Engineer: The target is a DUF6292 domain-containing protein from Pseudonocardiaceae.

Target sequence: MDADTTDDLSRGLAAYVHAVAKALDVPVEGTTCEVSDTATAYLALATRLANYPDHDLMLVWSEQHGWEAAVETEPGVVTEVIAYFGDEPLPEPGQVLAFVRAIVEGRHWGGSRPTFSTVDNRRELAARSSRYITGRDSDT

Starting nanobody, numbered sequentially along the chain: QVQLVESGGGLVQAEGSLRLSCLVSGDTSDAISMGWYRQAPGKQREFVARIFLGVFPTYADSVRGRFTISKDNSKKTLYLQMGSLQPEDTAVYYCRLRGDDVYWGQGTQVTVSS

Backbone model:
Amino acid sequence: MDADTTDDLSRGLAAYVHAVAKALDVPVEGTTCEVSDTATAYLALATRLANYPDHDLMLVWSEQHGWEAAVETEPGVVTEVIAYFGDEPLPEPGQVLAFVRAIVEGRHWGGSRPTFSTVDNRRELAARSSRYITGRDSDT
Amino acid sequence: QVQLVESGGGLVQAEGSLRLSCLVSGDTSDAISMGWYRQAPGKQREFVARIFLGVFPTYADSVRGRFTISKDNSKKTLYLQMGSLQPEDTAVYYCRLRGDDVYWGQGTQVTVSS
């Protein structure tokens, strides 16, 4: 993996995560992205589920598993995954909103835990996420 | 068309309490969040509190524990209960609704005297 691919993914993933945050009305300050040996992202929804009243709900993204909804049972250390988005690493931001809405409303989301390749996929992830750099989610 | 009308602002002494109201009219079926922002003189508008997807409140760190956001669906009204008010809470408070579009109210002045 060359430095250009890592840089491209860094910019594209950040833009994509910001588009998802916008769709969820989450300020950009509530997001983090990191691309190094692994690629991950995090969105703090700063809300709680009825059956987890002491823990904030969050979204976690990784290049291995895509989007997961989780609660932080031990701050900064332990998370419990509530649901997996499924077999799509970069769903449209509106699909991520639908995922979060289902979880908050207590409806079943049928996604299973995927495992995506991290060896061969970064160029494709960079290419797919780059369209959010141009603000494509605002073209409607 | 959504319209938001704030009320309940005024002058209050430090450590006092105040309740803001936001009357909501129009179709809100696509709402993602409803909440309050504020703008002090010479500062940028800042987030205060919101209800996400009609269910759970979110607060700015500066107001957590002192302010409570709530909604009365029968009255189509969003509330902000403000307690333990301090002079730095002085601002114009705006009601905001985000659905497909963003809607703002006209604002209501809150002034906290020392």
């Amino acid at each position: 993996m060359d430095a250009d691919t890592t840089d491209d993914l860094s910019r594209g993933l950040a833009a994509y995560v910001h588009a998802v945050a916008k769709a969820l009305d989450v300020p950009v300050e509530g997001t983090t992205c990191e691309v190094s040996d692994t690629a991950t992202a995090y969105l703090a929804l700063a809300t709680r589920l009825a059956n987890y009243p002491d823990h904030d709900l969050m979204l976690v993204w990784s290049e291995q598993h895509g989007w997961e909804a989780a609660v932080e049972t031990e701050p900064g250390v332990v998370t419990e995954v509530i649901a997996y988005f499924g077999d799509e690493p970069l769903p449209e931001p509106g699909q991520v909103l639908a995922f979060v809405r289902a979880i908050v409303e207590g409806r079943h989301w049928g996604g299973s835990r995927p495992t995506f390749s991290t060896v061969d996929n970064r160029r494709e992830l960079a290419a797919r996420s780059s369209r959010y750099i141009t603000g494509r989610d605002s073209d409607t | 068309q959504v319209q938001l009308v704030e009320s309940g602002g005024g002058l209050v002494q430090a450590e006092g309490s105040l309740r803001l109201s936001c009357l909501v009219s129009g179709d809100t079926s696509d709402a993602i969040s409803m909440g309050w922002y504020r703008q002090a003189p010479g500062k940028q508008r800042e987030f205060v509190a919101r209800i996400f997807l009609g269910v759970f409140p979110t607060y700015a760190d500066s107001v957590r524990g002192r302010f409570t956001i709530s909604k009365d669906n029968s009255k189509k009204t969003l509330y902000l209960q403000m307690g333990s008010l301090q002079p730095e809470d002085t601002a114009v408070y705006y009601c905001r609704l985000r659905g497909d579009d963003v809607y703002w109210g006209q604002g209501t002045q809150v002034t906290v005297s020392s």

Analyst: Every structure and outcome here is a computational prediction, and none is measured.

Engineer: Does the F56I+T58S variant hold on to the target more tightly?

Analyst: The prediction says yes. In the binder's CDR2, Ile56 keeps the phenylalanine's packing against target Thr47, Arg48 and Leu49 and also reaches Val104. Ser58 gives up threonine's hydrogen bond to the target's Ala46 backbone, while binder Arg50 gains one to the Leu45 backbone. Neither mutation can be credited alone, and both enter the working design.

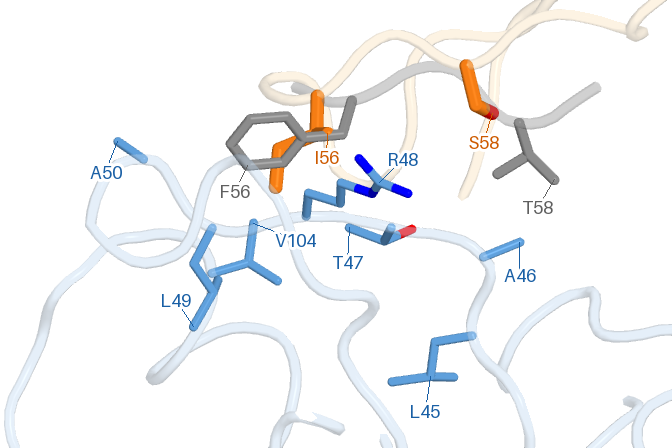
F56I+T58S near target Ala46, Thr47 and Val104, with old side chains gray, new ones orange and target residues blue. Here and below, any dashes link polar atoms that lie close in one sampled model; only those that persist from model to model count as bonds in the text.

Engineer: Should I expect I56Y to boost binding?

Analyst: No, expect a decline. Tyrosine still lies against target Thr47 and Arg48 but loses Leu49 and Val104, and binder Arg50's bond to Leu45 disappears. A compact aliphatic side chain may fit this spot better than a ring. Ile56 stays.

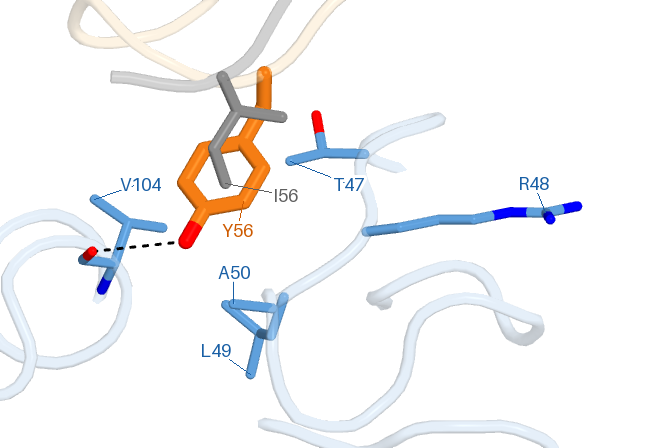
I56Y beside target Thr47, Arg48, Leu49 and Val104.

Engineer: How would you tag F52S+L53V: better, worse or tie?

Analyst: Much worse, as modelled, with no reliable binding pose. In the working design, CDR2's Phe52 rests on target Thr47 and Val100, and Leu53 on the helix bearing Val100, Arg101 and Val104. Shrinking both probably removes much of the hydrophobic contact.

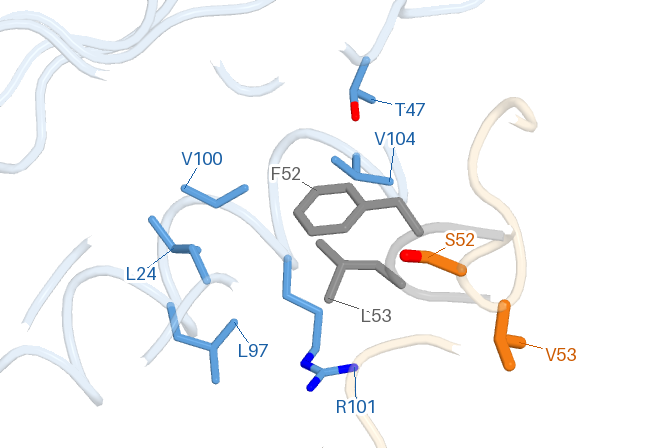
F52S+L53V laid onto the earlier design's pose, near target Thr47, Val100, Arg101 and Val104.

Engineer: Does S33M+F52S give a tighter grip?

Analyst: Seemingly not; the predicted grip loosens sharply, and the binder cannot be placed with confidence. Methionine lacks the hydroxyl with which CDR1's Ser33 bonds to target Asp25, and the ring at binder position 52 is gone too. Either loss could be responsible.

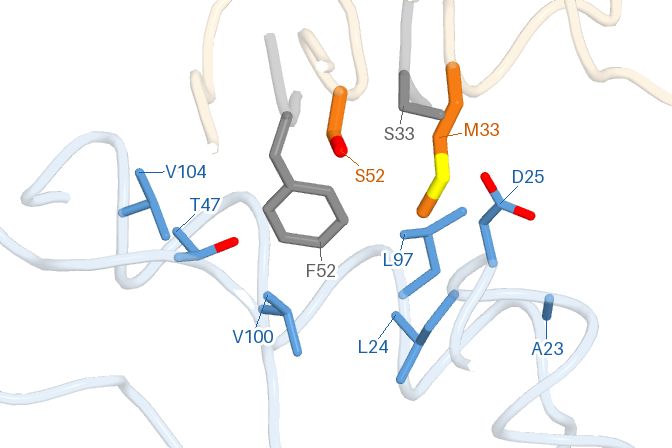
S33M+F52S near target Asp25, Thr47 and Val100.

Engineer: Should I expect a boost from I32M+F52I?

Analyst: No, expect a steep decline, with no dependable pose. CDR1's Ile32 normally sits against target Leu24 and Leu97, and binder Phe52 against Thr47 and Val100. Both replacements are hydrophobic, so shape seems to matter at one or both sites.

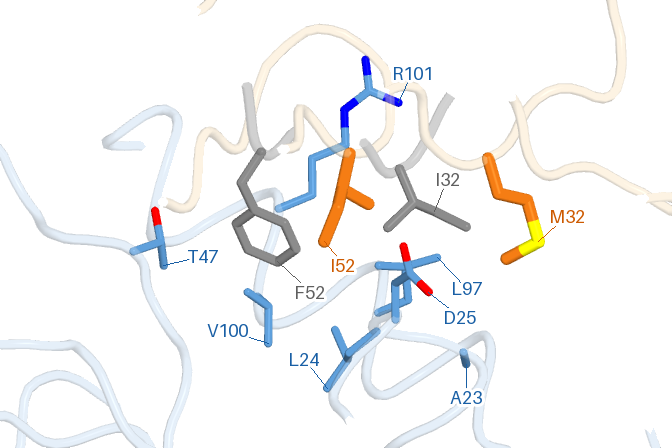
I32M+F52I near target Leu24, Thr47, Leu97 and Val100.

Engineer: Better, worse or tie for S33Y+L53F?

Analyst: Far worse in the prediction, which settles on no clear arrangement. Large rings replace the binder's small Ser33, bonded to target Asp25, and its Leu53, fitted against the Val100 to Val104 stretch. Crowding is plausible at either.

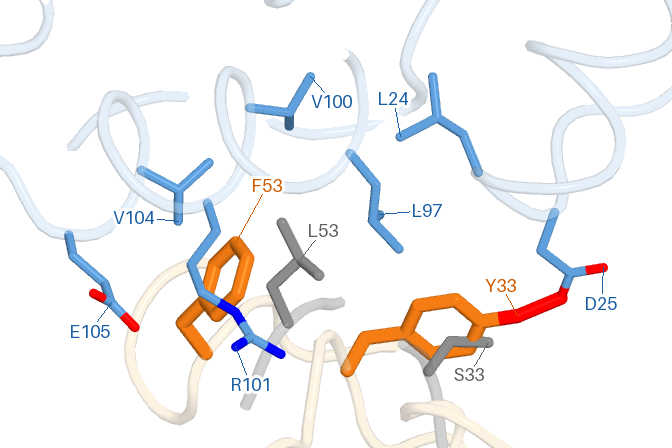
S33Y+L53F near target Asp25, Val100, Arg101 and Val104.

Engineer: Does the L53F+R98N variant hold on more tightly?

Analyst: Seemingly not; its modelled hold is much weaker and its position uncertain. CDR3's Arg98 hydrogen-bonds to the target's Lys22 backbone and forms a salt bridge with Asp25. Asparagine is shorter and neutral, but the ring at binder position 53 could equally be the problem.

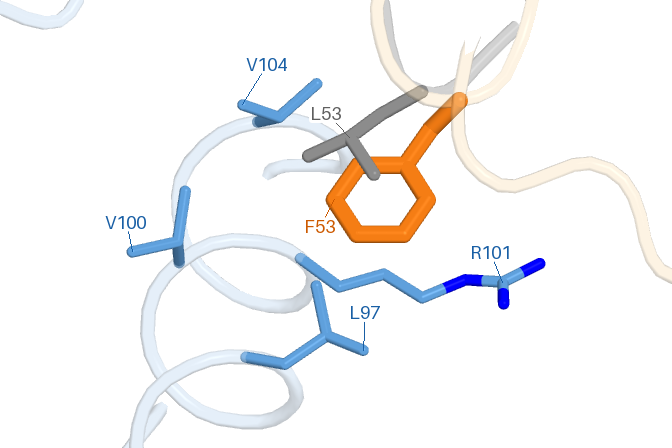
L53F beside target Leu97, Val100, Arg101 and Val104.

Engineer: Should I expect I32V+S58Q to improve binding?

Analyst: Yes, a boost is likely. Binder Val32 keeps target Leu24 and Leu97 and adds Asp25. Where Ser58 only grazes target Ala46, the longer Gln58 hydrogen-bonds to its backbone and to Thr47. Binder Phe52 shifts from Thr47 and Val100 to Val26, and Arg50 lets go of Leu45. The new bonds may explain the gain, though neither mutation is isolated. Both join the working design.

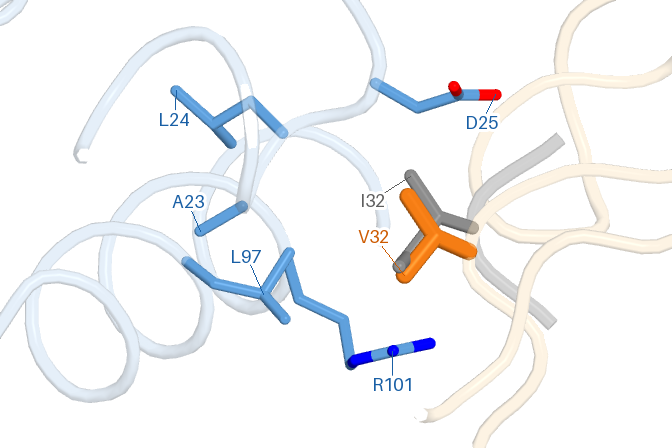
I32V near target Leu24, Asp25 and Leu97.

Engineer: Which tag fits R98K: better, worse or tie?

Analyst: A predicted tie. Lysine still lies against target Asp25 but lacks arginine's bond to the Lys22 backbone, and binder Phe52 loses Val26. Those contacts appear dispensable here, perhaps because the positive charge remains near Asp25. The working design keeps Arg98.

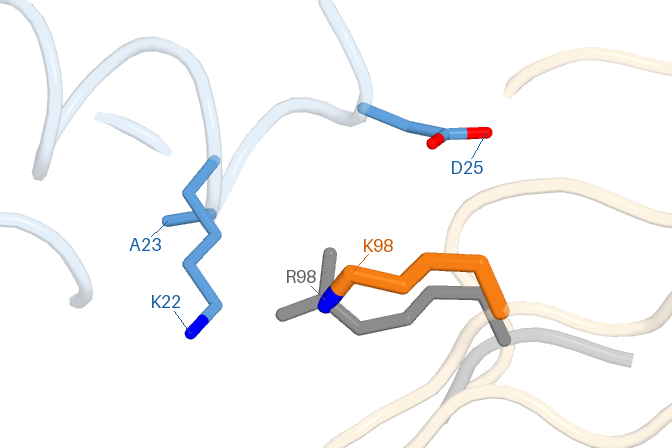
R98K beside target Lys22, Ala23 and Asp25.

Engineer: Does L53I+V55A tighten the hold?

Analyst: Seemingly not; the computed hold loosens greatly, and no trustworthy pose emerges. Binder Leu53 and Val55 both cover target Val104. Isoleucine branches closer to the backbone than leucine, and alanine has little reach, so either could spoil the fit against that helix.

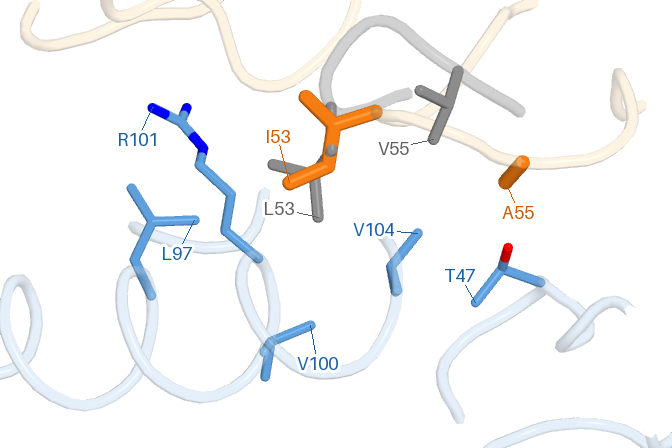
L53I+V55A near target Val100, Arg101 and Val104.

Engineer: Should I expect V32Y to strengthen binding?

Analyst: No, expect a large decline, with the binder's placement unresolved. Its Val32 nestles against target Leu24, Asp25 and Leu97. That space takes valine or isoleucine, but tyrosine is probably too bulky.

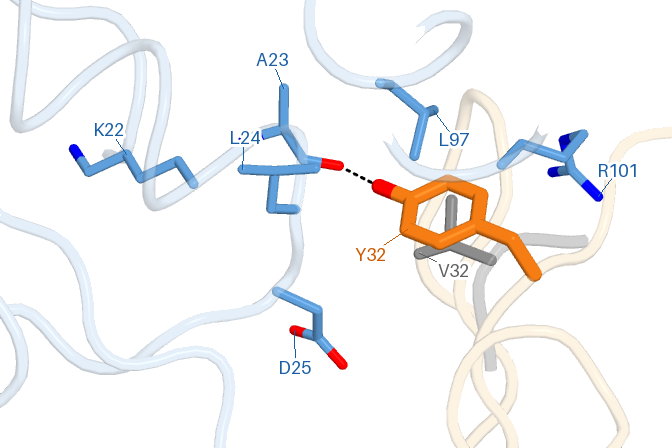
V32Y near target Leu24, Asp25 and Leu97.

Engineer: Is F52W better, worse or a tie?

Analyst: Better, by prediction. Binder Phe52 touches only target Val26, whereas tryptophan spans Leu24, Val26, Leu45, Thr47 and Val100 and hydrogen-bonds to the Leu24 backbone. Binder Ile56 loses Thr47. The larger ring appears to fill this mostly hydrophobic site, and it brings an NH donor that phenylalanine lacks. Trp52 enters the working design.

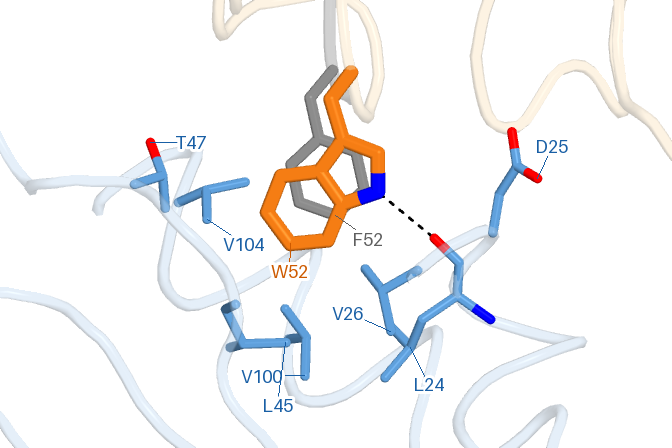
F52W among target Leu24, Val26, Leu45, Thr47 and Val100.

Engineer: Does the S33L variant grip more tightly?

Analyst: Seemingly not; its predicted grip is far looser. Leucine touches target Asp25 but cannot replace serine's hydrogen bond. Binder Val32 and Trp52 both lose their packing on Leu24, and Trp52 also loses Val100, while Val55 picks up Glu105. A bulky group here probably displaces its neighbours, consistent with the methionine and tyrosine designs.

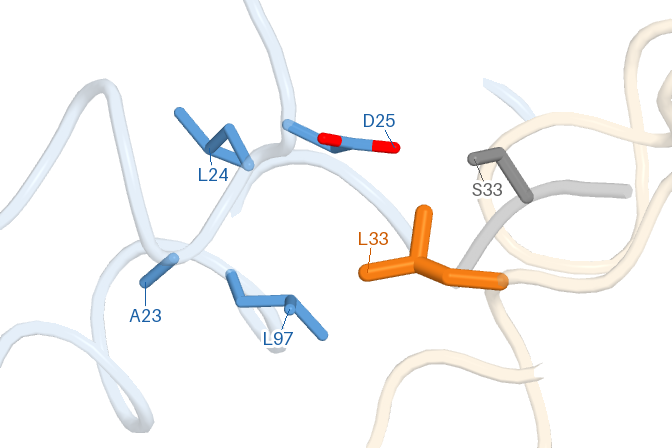
S33L beside target Leu24 and Asp25.

Engineer: Should I expect a gain from V32I+R50V?

Analyst: No, a decline is predicted. CDR2's Arg50 forms a salt bridge with target Asp25 and bonds to its backbone, whereas valine makes no lasting contact. Binder Ile32 keeps Leu97 but loses Leu24, and Val55 slips off Val104. The missing charge is a likely cause, though isoleucine may contribute.

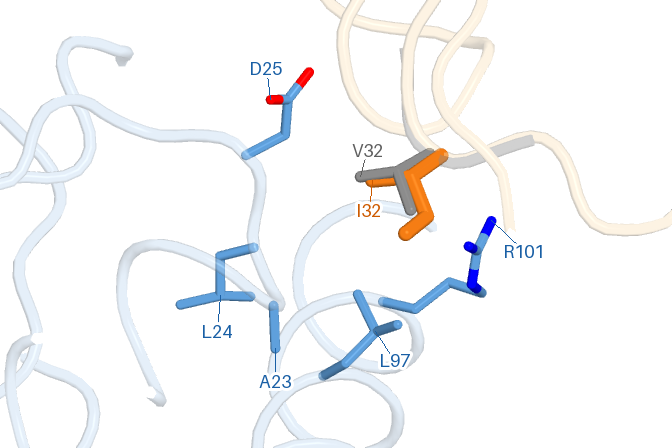
V32I near target Leu24, Asp25 and Leu97.

Engineer: What tag goes on V32I+L53V: better, worse or tie?

Analyst: Much worse, as computed. Binder Val53 only brushes target Leu97, Arg101 and Val104, losing leucine's firm seat on the helix. Binder Ile32 and Trp52 also lose their packing on Leu24. The previous design shares V32I and falls less, which suggests that shortening Leu53 is costly.

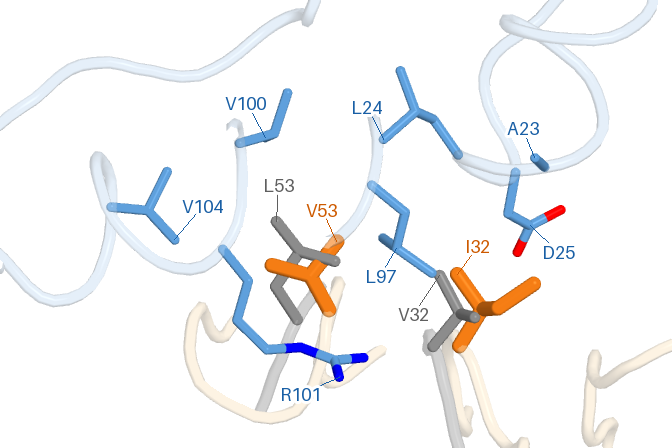
V32I+L53V near target Leu24, Leu97, Arg101 and Val104.

Engineer: Does W52F+R96N hold the target more tightly?

Analyst: Seemingly not; the modelled hold weakens drastically, leaving no credible pose. The binder gives up tryptophan's broad packing and backbone bond, along with the salt bridge from CDR3's Arg96 to target Asp25. Earlier designs do dock with Phe52, so losing Arg96 probably adds to the damage.

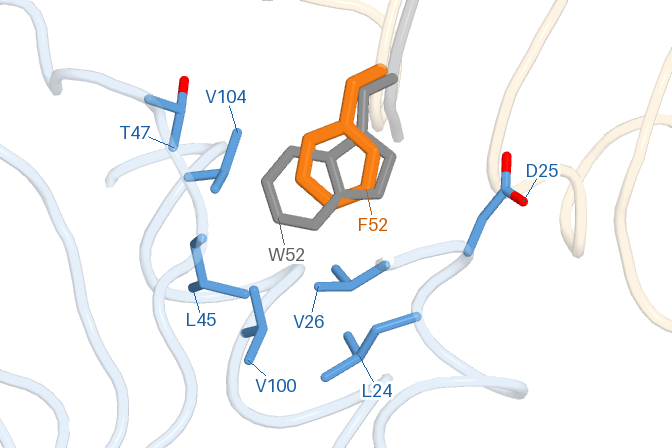
W52F among target Leu24, Val26, Leu45, Thr47 and Val100.

Engineer: Should I expect R50L+D100Q to boost binding?

Analyst: No, expect a decline. Binder Leu50 just skims target Asp25, without arginine's salt bridge or backbone bond, although Ile56 regains Thr47. The binder's position 100, in CDR3, has no stable contact as either aspartate or glutamine. That points to Arg50 as the main loss, though an indirect effect of D100Q remains possible.

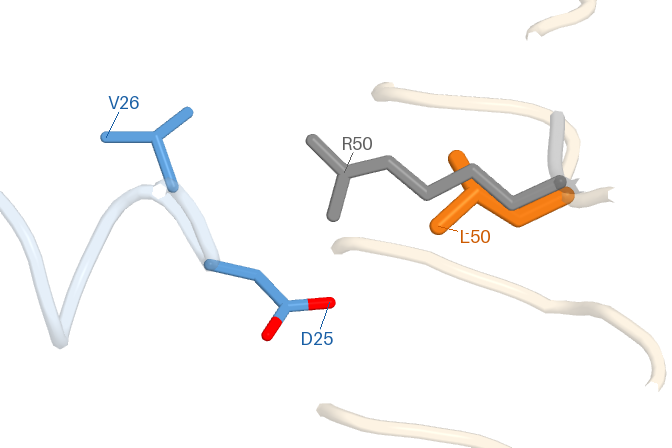
R50L beside target Asp25 and Val26.

Engineer: Which design comes out best overall?

Analyst: The working design with I32V+F52W+F56I+T58Q. It is predicted to bind far better than the starting nanobody, with a confidently modelled interface.

Its sequence is: QVQLVESGGGLVQAEGSLRLSCLVSGDTSDAVSMGWYRQAPGKQREFVARIWLGVIPQYADSVRGRFTISKDNSKKTLYLQMGSLQPEDTAVYYCRLRGDDVYWGQGTQVTVSS

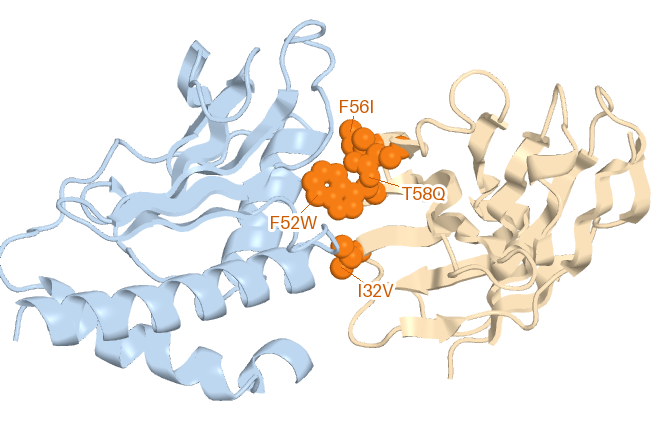
The whole final complex, with the target pale blue, the binder pale orange and side chains that differ from the start as orange spheres.

Engineer: What does this target want from a binder?

Analyst: The predictions favor a polar cluster around target Asp25 next to closely fitted hydrophobic packing. Asp25 takes a hydrogen bond from the binder's small Ser33 and salt bridges from Arg50, Arg96 and Arg98, with lysine tolerated at 98.

For packing, they favor tryptophan at binder position 52, reaching target Leu24, Val26, Leu45, Thr47 and Val100. Leu53 and Val55 cover the helix around Val104, and a compact Val32 meets Leu24 and Leu97. At the edge, Gln58 bonds to the target's Ala46 backbone. Isoleucine is preferred to tyrosine at 56, though it is not among the final design's main contacts.

They argue against bulk at binder positions 32 and 33, a smaller side chain at 52, replacing Leu53, and removing positive charge near Asp25. The evidence is clearest for 32, 33 and 52, since the changes to Leu53 and the charge losses all come paired with other mutations.